A leucine on one strand of the target, a bacterial VOC family protein, sat at the heart of the binding site, flanked by aromatic side chains and a proline-bearing loop. A 78-residue minibinder covered this patch with its second and fourth helices. All structures and outcomes here were computed, and none was measured in an experiment.

Target: MTPDTTSDTAPDVTRDVAHHEAGPSADRAVPERYRTAVVPHIMVTDAPAALSFYRRAFGAVEEFRLDHPGGGVLHAEIRIAGAVLMLGDVSEGPFTAPTALGGTSTALHVFVPDVDAVVRTAVPEGAELLQPPADQFHGDRTAILRDPFGHLWIFLTHLRDIPLPDLRPGPADA

Starting binder: SEKEEVLKSLLEQLKKAENLKEVQKVFQDALYFLAKLEPLEAKEFAEKFAEEVYKIDPGLFIFREVILEYGEWRASQA

Modelled complex:
Amino acid sequence: MTPDTTSDTAPDVTRDVAHHEAGPSADRAVPERYRTAVVPHIMVTDAPAALSFYRRAFGAVEEFRLDHPGGGVLHAEIRIAGAVLMLGDVSEGPFTAPTALGGTSTALHVFVPDVDAVVRTAVPEGAELLQPPADQFHGDRTAILRDPFGHLWIFLTHLRDIPLPDLRPGPADA
Amino acid sequence: SEKEEVLKSLLEQLKKAENLKEVQKVFQDALYFLAKLEPLEAKEFAEKFAEEVYKIDPGLFIFREVILEYGEWRASQA
């Protein structure tokens, strides 16, 4: 059960070196899911409702959540298309939700097998379709959605790799 | 004491946990117990629990941070 990454530091000769105490053992303690990408931590005003929406609309899988005993969610982690996302209810501190700001400066890019399917499930659940699915010049099919909590999402399906010298705008290049 | 018995029980459950949902249950139970304690007792229990969690599995640092933050929040309400 317990990850073993920290147990192999038993000989302490290297512990007197600042690098070892702050370096490899500390890095090994960080779960792999947090080491492979920047992990977004988004805030919403109703995290229980948001978790339900992300499950139904985006196929999110809840890894875990910790509820505040007085109501709301202290911390939750979900996966969308395999990528980890953290979220919780807006609380005191520097964090706030897009609805309080009138927007957001960030969009979440998610590569999925079928962007059209995501749009078909998300819009009935309450997502606002800002850009309908469309094939882009560079080989991706994309859609842009705003969720009911104000966060922006760009869902993409990679259709094909197009080397830059072979890019051919328009149908004449078949 | 009840606190000592609860602490031992939570830690035994944590040592047996095999997935994140089982870990979630342990920490959720801890949060509910913290909510029943007096504010400064909650902070002390949270710190002790977090310390023991670190010894069991340092990779649960997010869970530990949530417990510590809740304990600090409780103390601020004293």

Each mutant was built on, and compared with, the best design so far, called the reference.

## Mutant 1: Ala17Glu and Phe63Leu

The binder's Ala17 lay in a loop clear of the target, while its Phe63, on helix 4, rested against target Phe64 and Leu66. The mutant ranked lower and was dropped. Leu63 kept the same partners and Glu17 found none. A leucine may cover this hydrophobic patch less fully than a ring, though the loop mutation could also have contributed.

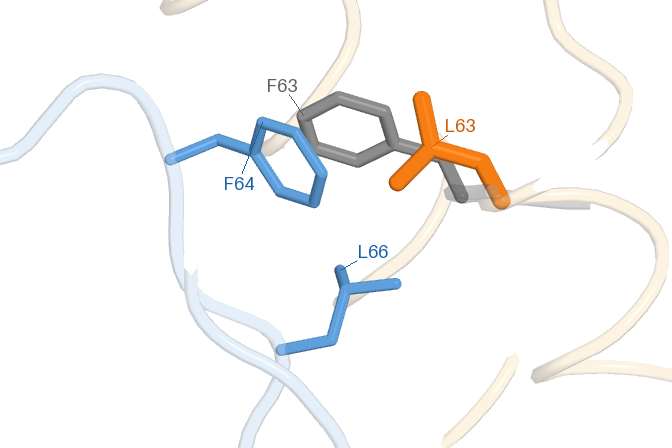
Phe63Leu beside target Phe64 and Leu66, with the old side chain in gray, the new one in orange and target residues in blue. Throughout, dashed lines are the polar contacts of just the one model drawn; some don't hold up in repeat predictions, and the text doesn't count them.

## Mutant 2: Leu7Ile and Glu18Lys

Neither Leu7, in the binder's first helix, nor Glu18, in the following loop, had a lasting contact with the target. Predicted affinity was higher, and this mutant became the reference. The new residues also stayed off the interface, so contacts did not explain the gain.

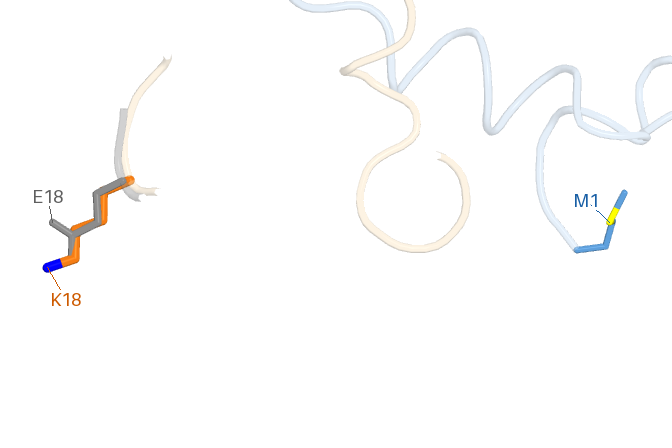
Glu18Lys, shown with target Met1.

## Mutant 3: Phe27Leu and Ile62Leu

On binder helix 2, Phe27 leaned on target Leu66; on helix 4, Ile62 nestled among target Tyr34, His75 and Met86. The pair was computed to be strongly unfavorable and was discarded. Leu27 still reached Leu66, but Leu62 retained only Tyr34. Binder Phe63 traded Leu66 for His75 and Glu77, and the salt bridge from binder Lys21 to target Glu62 disappeared. Side-chain shape probably mattered here, since even these conservative swaps rearranged the interface.

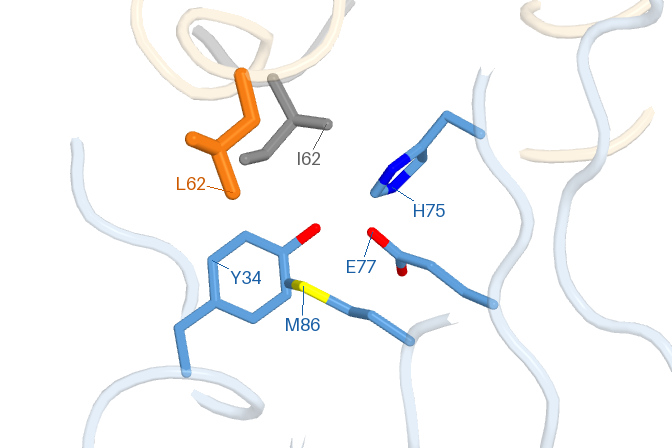
Ile62Leu amid target Tyr34, His75, Glu77 and Met86.

## Mutant 4: Lys18Glu, Tyr32Asn and Val66Thr

Binder Lys18 had no partner, Tyr32 lay against target Pro69, and Val66 met target Leu66, Leu74 and His75. Together the mutations were predicted to be harmless but no improvement, so the reference stayed. Asn32 only grazed Pro69. Thr66 kept the leucines but lost His75, while binder Tyr70 gained Leu74. Threonine's valine-like branching may have preserved enough of the fit.

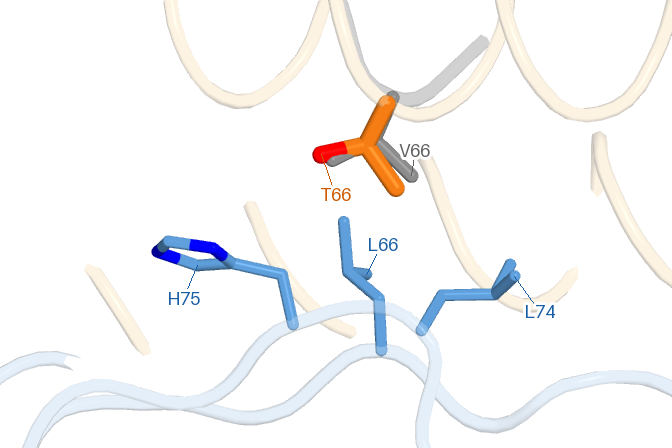
Val66Thr near target Leu66, Leu74 and His75.

## Mutant 5: Gly59Asn and Ala75Pro

Gly59, in the loop before binder helix 4, brushed target Ala29 and Pro31, whereas Ala75, near that helix's end, touched no target residue. These mutations were expected to hurt and were not kept. Asn59 pressed more firmly on Ala29 and Pro31, but binder Trp73 lost target His68, and binder Leu20 lost Phe64. Proline lacks a backbone hydrogen-bond donor and may have disturbed the helix near Trp73.

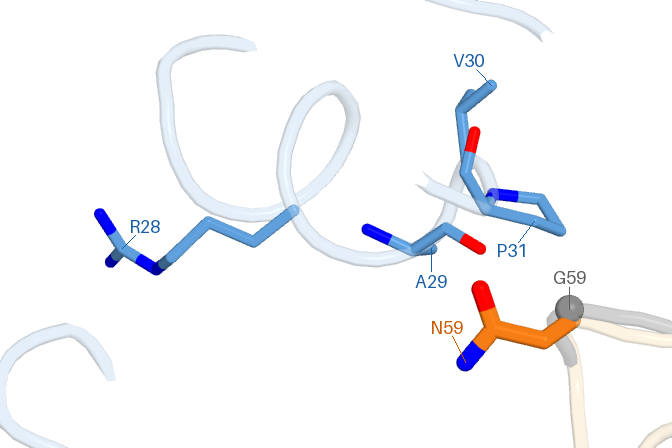
Gly59Asn alongside target Arg28, Ala29, Val30 and Pro31.

## Mutant 6: Leu20Tyr and Phe61His

The binder's Leu20 contacted target Phe64, and its Phe61 lay across target Val30, Pro31 and Tyr34. Predicted affinity was about unchanged, and the reference was retained. Tyr20 kept Phe64 and added packing and a hydrogen bond with target Arg33, while the more polar His61 merely skimmed Ala29 and Pro31. A gain at one position may have offset a loss at the other.

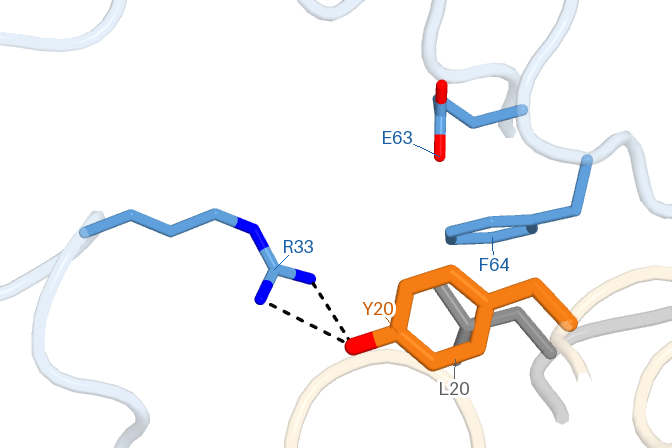
Leu20Tyr with target Arg33, Glu63 and Phe64.

## Mutant 7: Glu44Arg, Tyr54Glu and Glu65Gln

Glu44 and Tyr54, on binder helix 3, and Glu65, on helix 4, all lacked steady target partners. The mutant ranked higher and took over as the reference. Glu54 formed a salt bridge with target Arg28, while Arg44 and Gln65 made no contact. The new charge pair plausibly helped, though it was never tested alone. The gain came despite binder Leu20 losing Phe64 and binder Phe61 losing Val30.

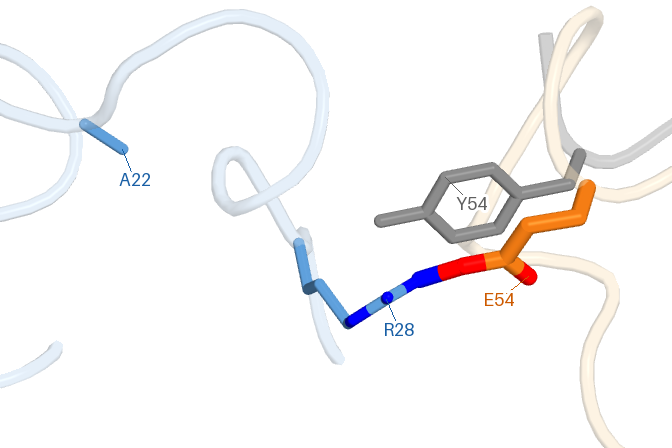
Tyr54Glu, drawn with target Ala22 and Arg28.

## Mutant 8: Leu31Val and Glu54Ile

Leu31, on binder helix 2, sat against target Pro69 and Leu74, and Glu54 held the salt bridge to Arg28. Predicted affinity was much lower, so neither mutation was carried forward. Val31 kept the same neighbors, but Ile54 had no target contact. Losing the charge pair may have been costly, as may introducing valine, which is shorter than leucine and less suited to a helix.

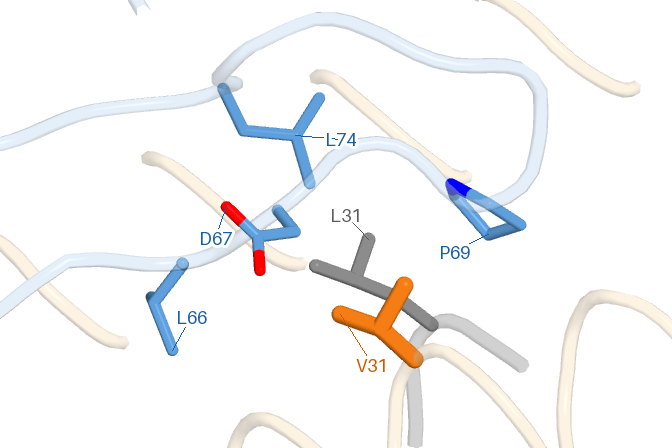
Leu31Val facing target Leu66, Asp67, Pro69 and Leu74.

## Mutant 9: Gln28Glu and Ile62Val

Binder Gln28 lay against target Asp67 and hydrogen-bonded to its backbone, while Ile62 reached Tyr34, His75 and Met86. The combination was computed to be unfavorable and was set aside. Glu28 lost the hydrogen bond and only brushed target Arg65 and Leu66, and Val62 fell short of Met86. Both losses made chemical sense: glutamate lacks the amide donor and could be repelled by Asp67, and valine is a carbon smaller than isoleucine.

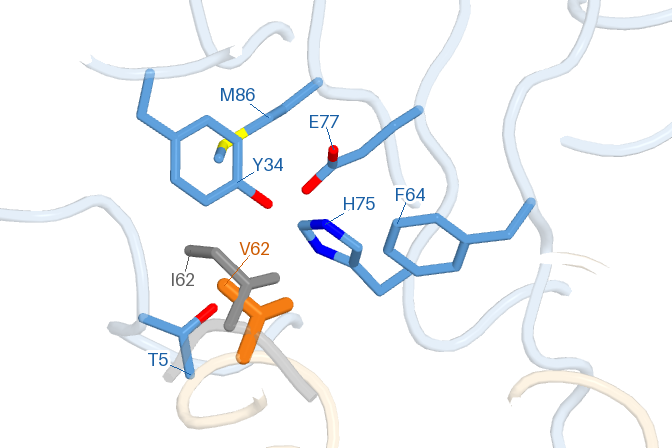
Ile62Val among target Tyr34, Phe64, His75, Glu77 and Met86.

## Mutant 10: Tyr32Asn and Glu72Lys

The binder's Tyr32 rested on target Pro69, and Glu72, on helix 4, had no partner. The pair was predicted to be helpful and became the new reference. Asn32 hardly reached Pro69 and Lys72 made no contact, but binder Leu20 regained Phe64 and Tyr70 picked up Leu74. Tyr70 had done likewise in mutant 4, which shared Asn32. The ring at position 32 thus seemed dispensable, although the source of the gain remained uncertain.

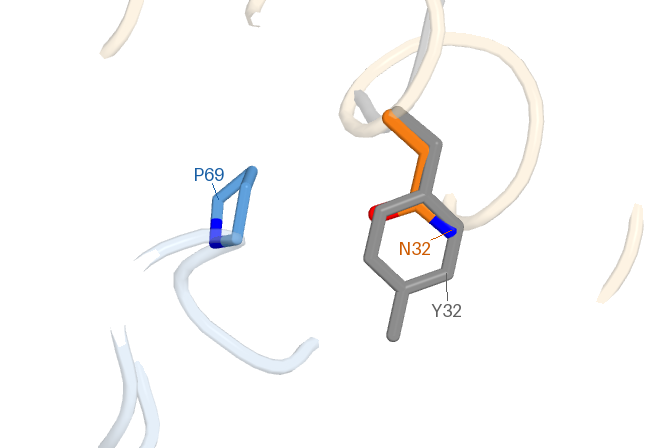
Tyr32Asn beside target Pro69, with the old binder superposed on the new pose.

## Mutant 11: Ala35Leu and Phe61Leu

Ala35, on binder helix 2, touched target Pro69, and Phe61 covered target Pro31 and Tyr34. This mutant ranked lower and was rejected. The bulkier Leu35 found no additional partner, and Leu61 exchanged its predecessor's contacts for Val30. Phenylalanine's broad, nonpolar face probably suited the proline and tyrosine rings better, since His61 had also lost hold of them.

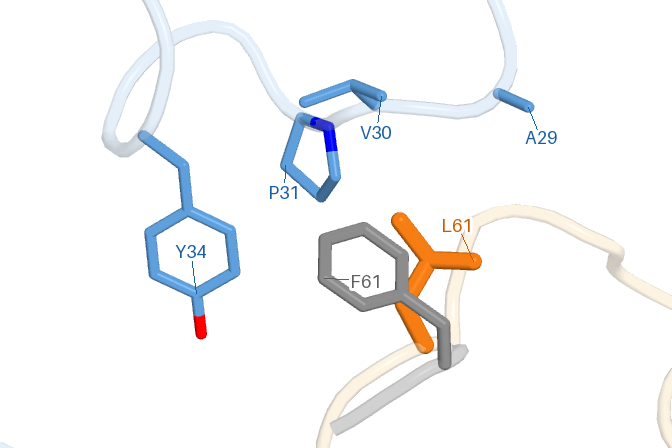
Phe61Leu near target Ala29, Val30, Pro31 and Tyr34.

## Mutant 12: Leu20Tyr, Gly59Leu and Tyr70Leu

Binder Leu20 now met target Arg33 and Phe64, Gly59 skimmed Ala29 and Pro31, and Tyr70 spanned His68, Pro69 and Leu74. The mutations were expected to hurt badly, and the reference stood. Tyr20 again hydrogen-bonded to Arg33, and Leu59 lay against Ala29, Val30 and Pro31. However, the binder shifted on the target, Leu70 missed Leu74, and binder Trp73 lost His68. Because Tyr20 had appeared in a neutral mutant, crowding at position 59 or the missing ring at 70 seemed likelier causes.

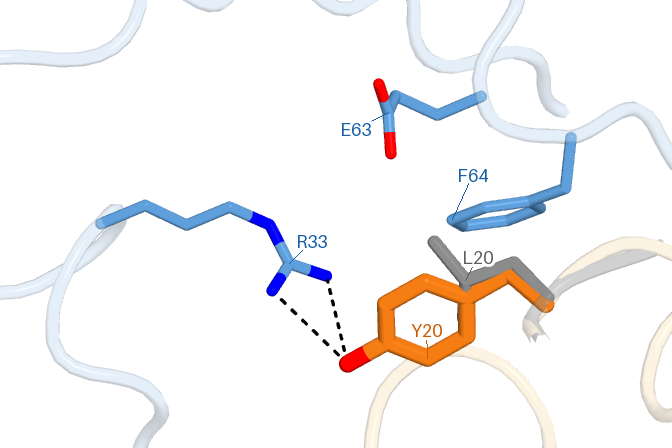
Leu20Tyr by target Arg33, Glu63 and Phe64, with the old binder overlaid on the new pose.

## Mutant 13: Leu31Asp, Asn32Met and Val66Met

The binder's Leu31 and Val66 both contacted target Leu66 and Leu74, with Leu31 also reaching Pro69 and Val66 reaching His75. Binder Asn32 only grazed Pro69. The mutant ranked far lower and was abandoned. No reliable bound arrangement emerged, so new contacts could not be assigned. Burying aspartate's charge against leucines was a likely problem, and the longer Met66 may have added crowding.

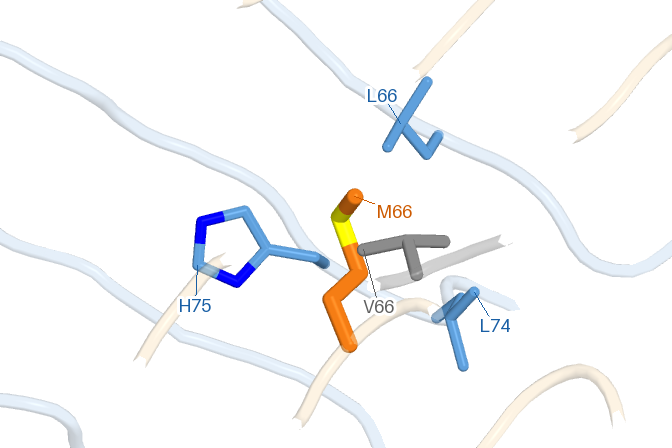
Val66Met with target Leu66, Leu74 and His75.

## Mutant 14: Glu54Tyr and Ile62Thr

In this reference, binder Glu54 no longer paired with Arg28 and just brushed target His19, while Ile62 still sat among Tyr34, His75 and Met86. The mutations were predicted to be harmful and were not adopted. Tyr54 made no steady contact. Thr62 hydrogen-bonded to Tyr34 and kept His75 but, like leucine and valine before it, lost Met86. A polar bond apparently could not replace isoleucine's nonpolar fit, though Tyr54 may have shared the blame.

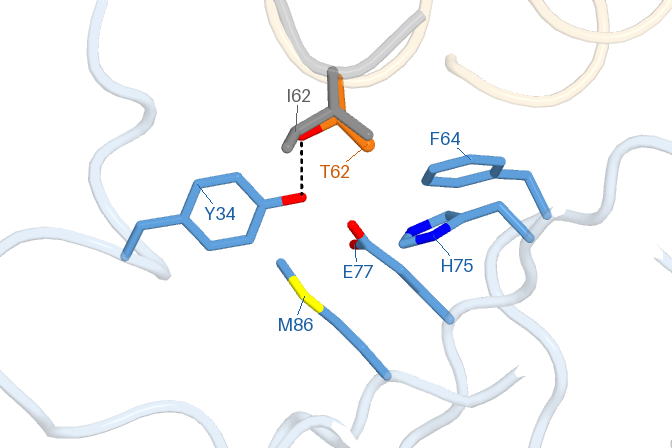
Ile62Thr surrounded by target Tyr34, Phe64, His75, Glu77 and Met86.

## Mutant 15: Leu20Asp, Phe27Asn and Phe63Leu

Binder Leu20 touched target Arg33 and Phe64, Phe27 touched Leu66, and Phe63 touched both Phe64 and Leu66. The set was computed to be highly unfavorable and was dropped. Asp20 formed a salt bridge with Arg33 but left Phe64, Asn27 stayed by Leu66, and Leu63 made only glancing contact. Elsewhere, binder Lys21 lost Glu62, Leu31 lost Leu66 and Phe61 lost Tyr34. Stripping away so much hydrophobic surface probably outweighed the new charge pair.

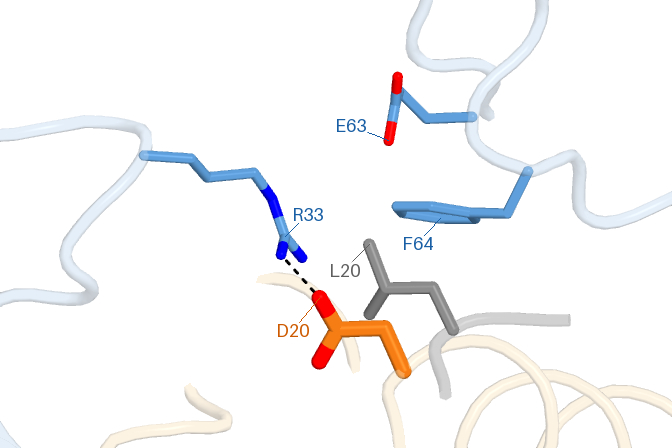
Leu20Asp next to target Arg33, Glu63 and Phe64.

## The resulting design

Mutant 10 was the best overall, ranking far higher than the start, with a confidently modelled interface. It carried Leu7Ile, Glu18Lys, Tyr32Asn, Glu44Arg, Tyr54Glu, Glu65Gln and Glu72Lys.

Final binder: SEKEEVIKSLLEQLKKAKNLKEVQKVFQDALNFLAKLEPLEAKRFAEKFAEEVEKIDPGLFIFRQVILEYGKWRASQA

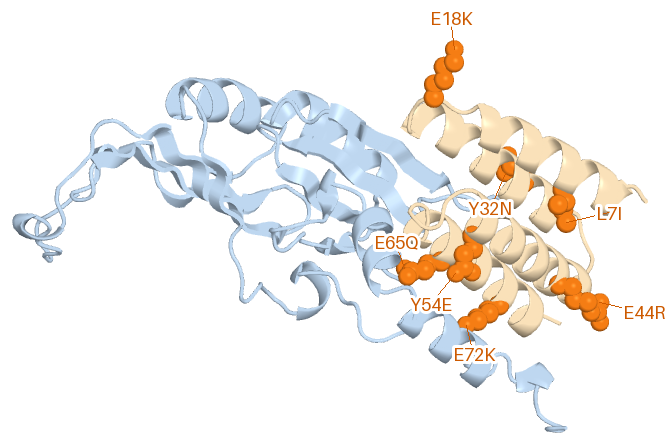
The final complex, with the target in pale blue, the binder in pale orange and side chains that differ from the start as orange spheres.

## What the target wants

The predictions favored an intact hydrophobic core around target Phe64, Leu66 and Leu74, supplied by binder Phe27, Leu31, Phe63 and a compact, branched residue such as Val66. They favored isoleucine at binder position 62, where no substitute reached target Met86. At the edges, they favored rings: binder Phe61 against Pro31 and Tyr34, and Tyr70 and Trp73 against the His68 loop. Binder Gln24 and Gln28 supplied hydrogen bonds to the target backbone, and Lys21 paired with target Glu62. Binder position 20 seemed to accept leucine or tyrosine, while positions 35 and 59 appeared best left small.

The improvements came from outside this core, and each made the binder's net charge less negative, although charge was never isolated as the cause. Mutants that shrank core side chains, put acids at binder positions 20, 28 or 31, or placed proline in helix 4 all ranked lower. Since mutations always came in groups, these remained inferences, but the predictions consistently favored preserving the nonpolar fit over trading it for a new polar bond.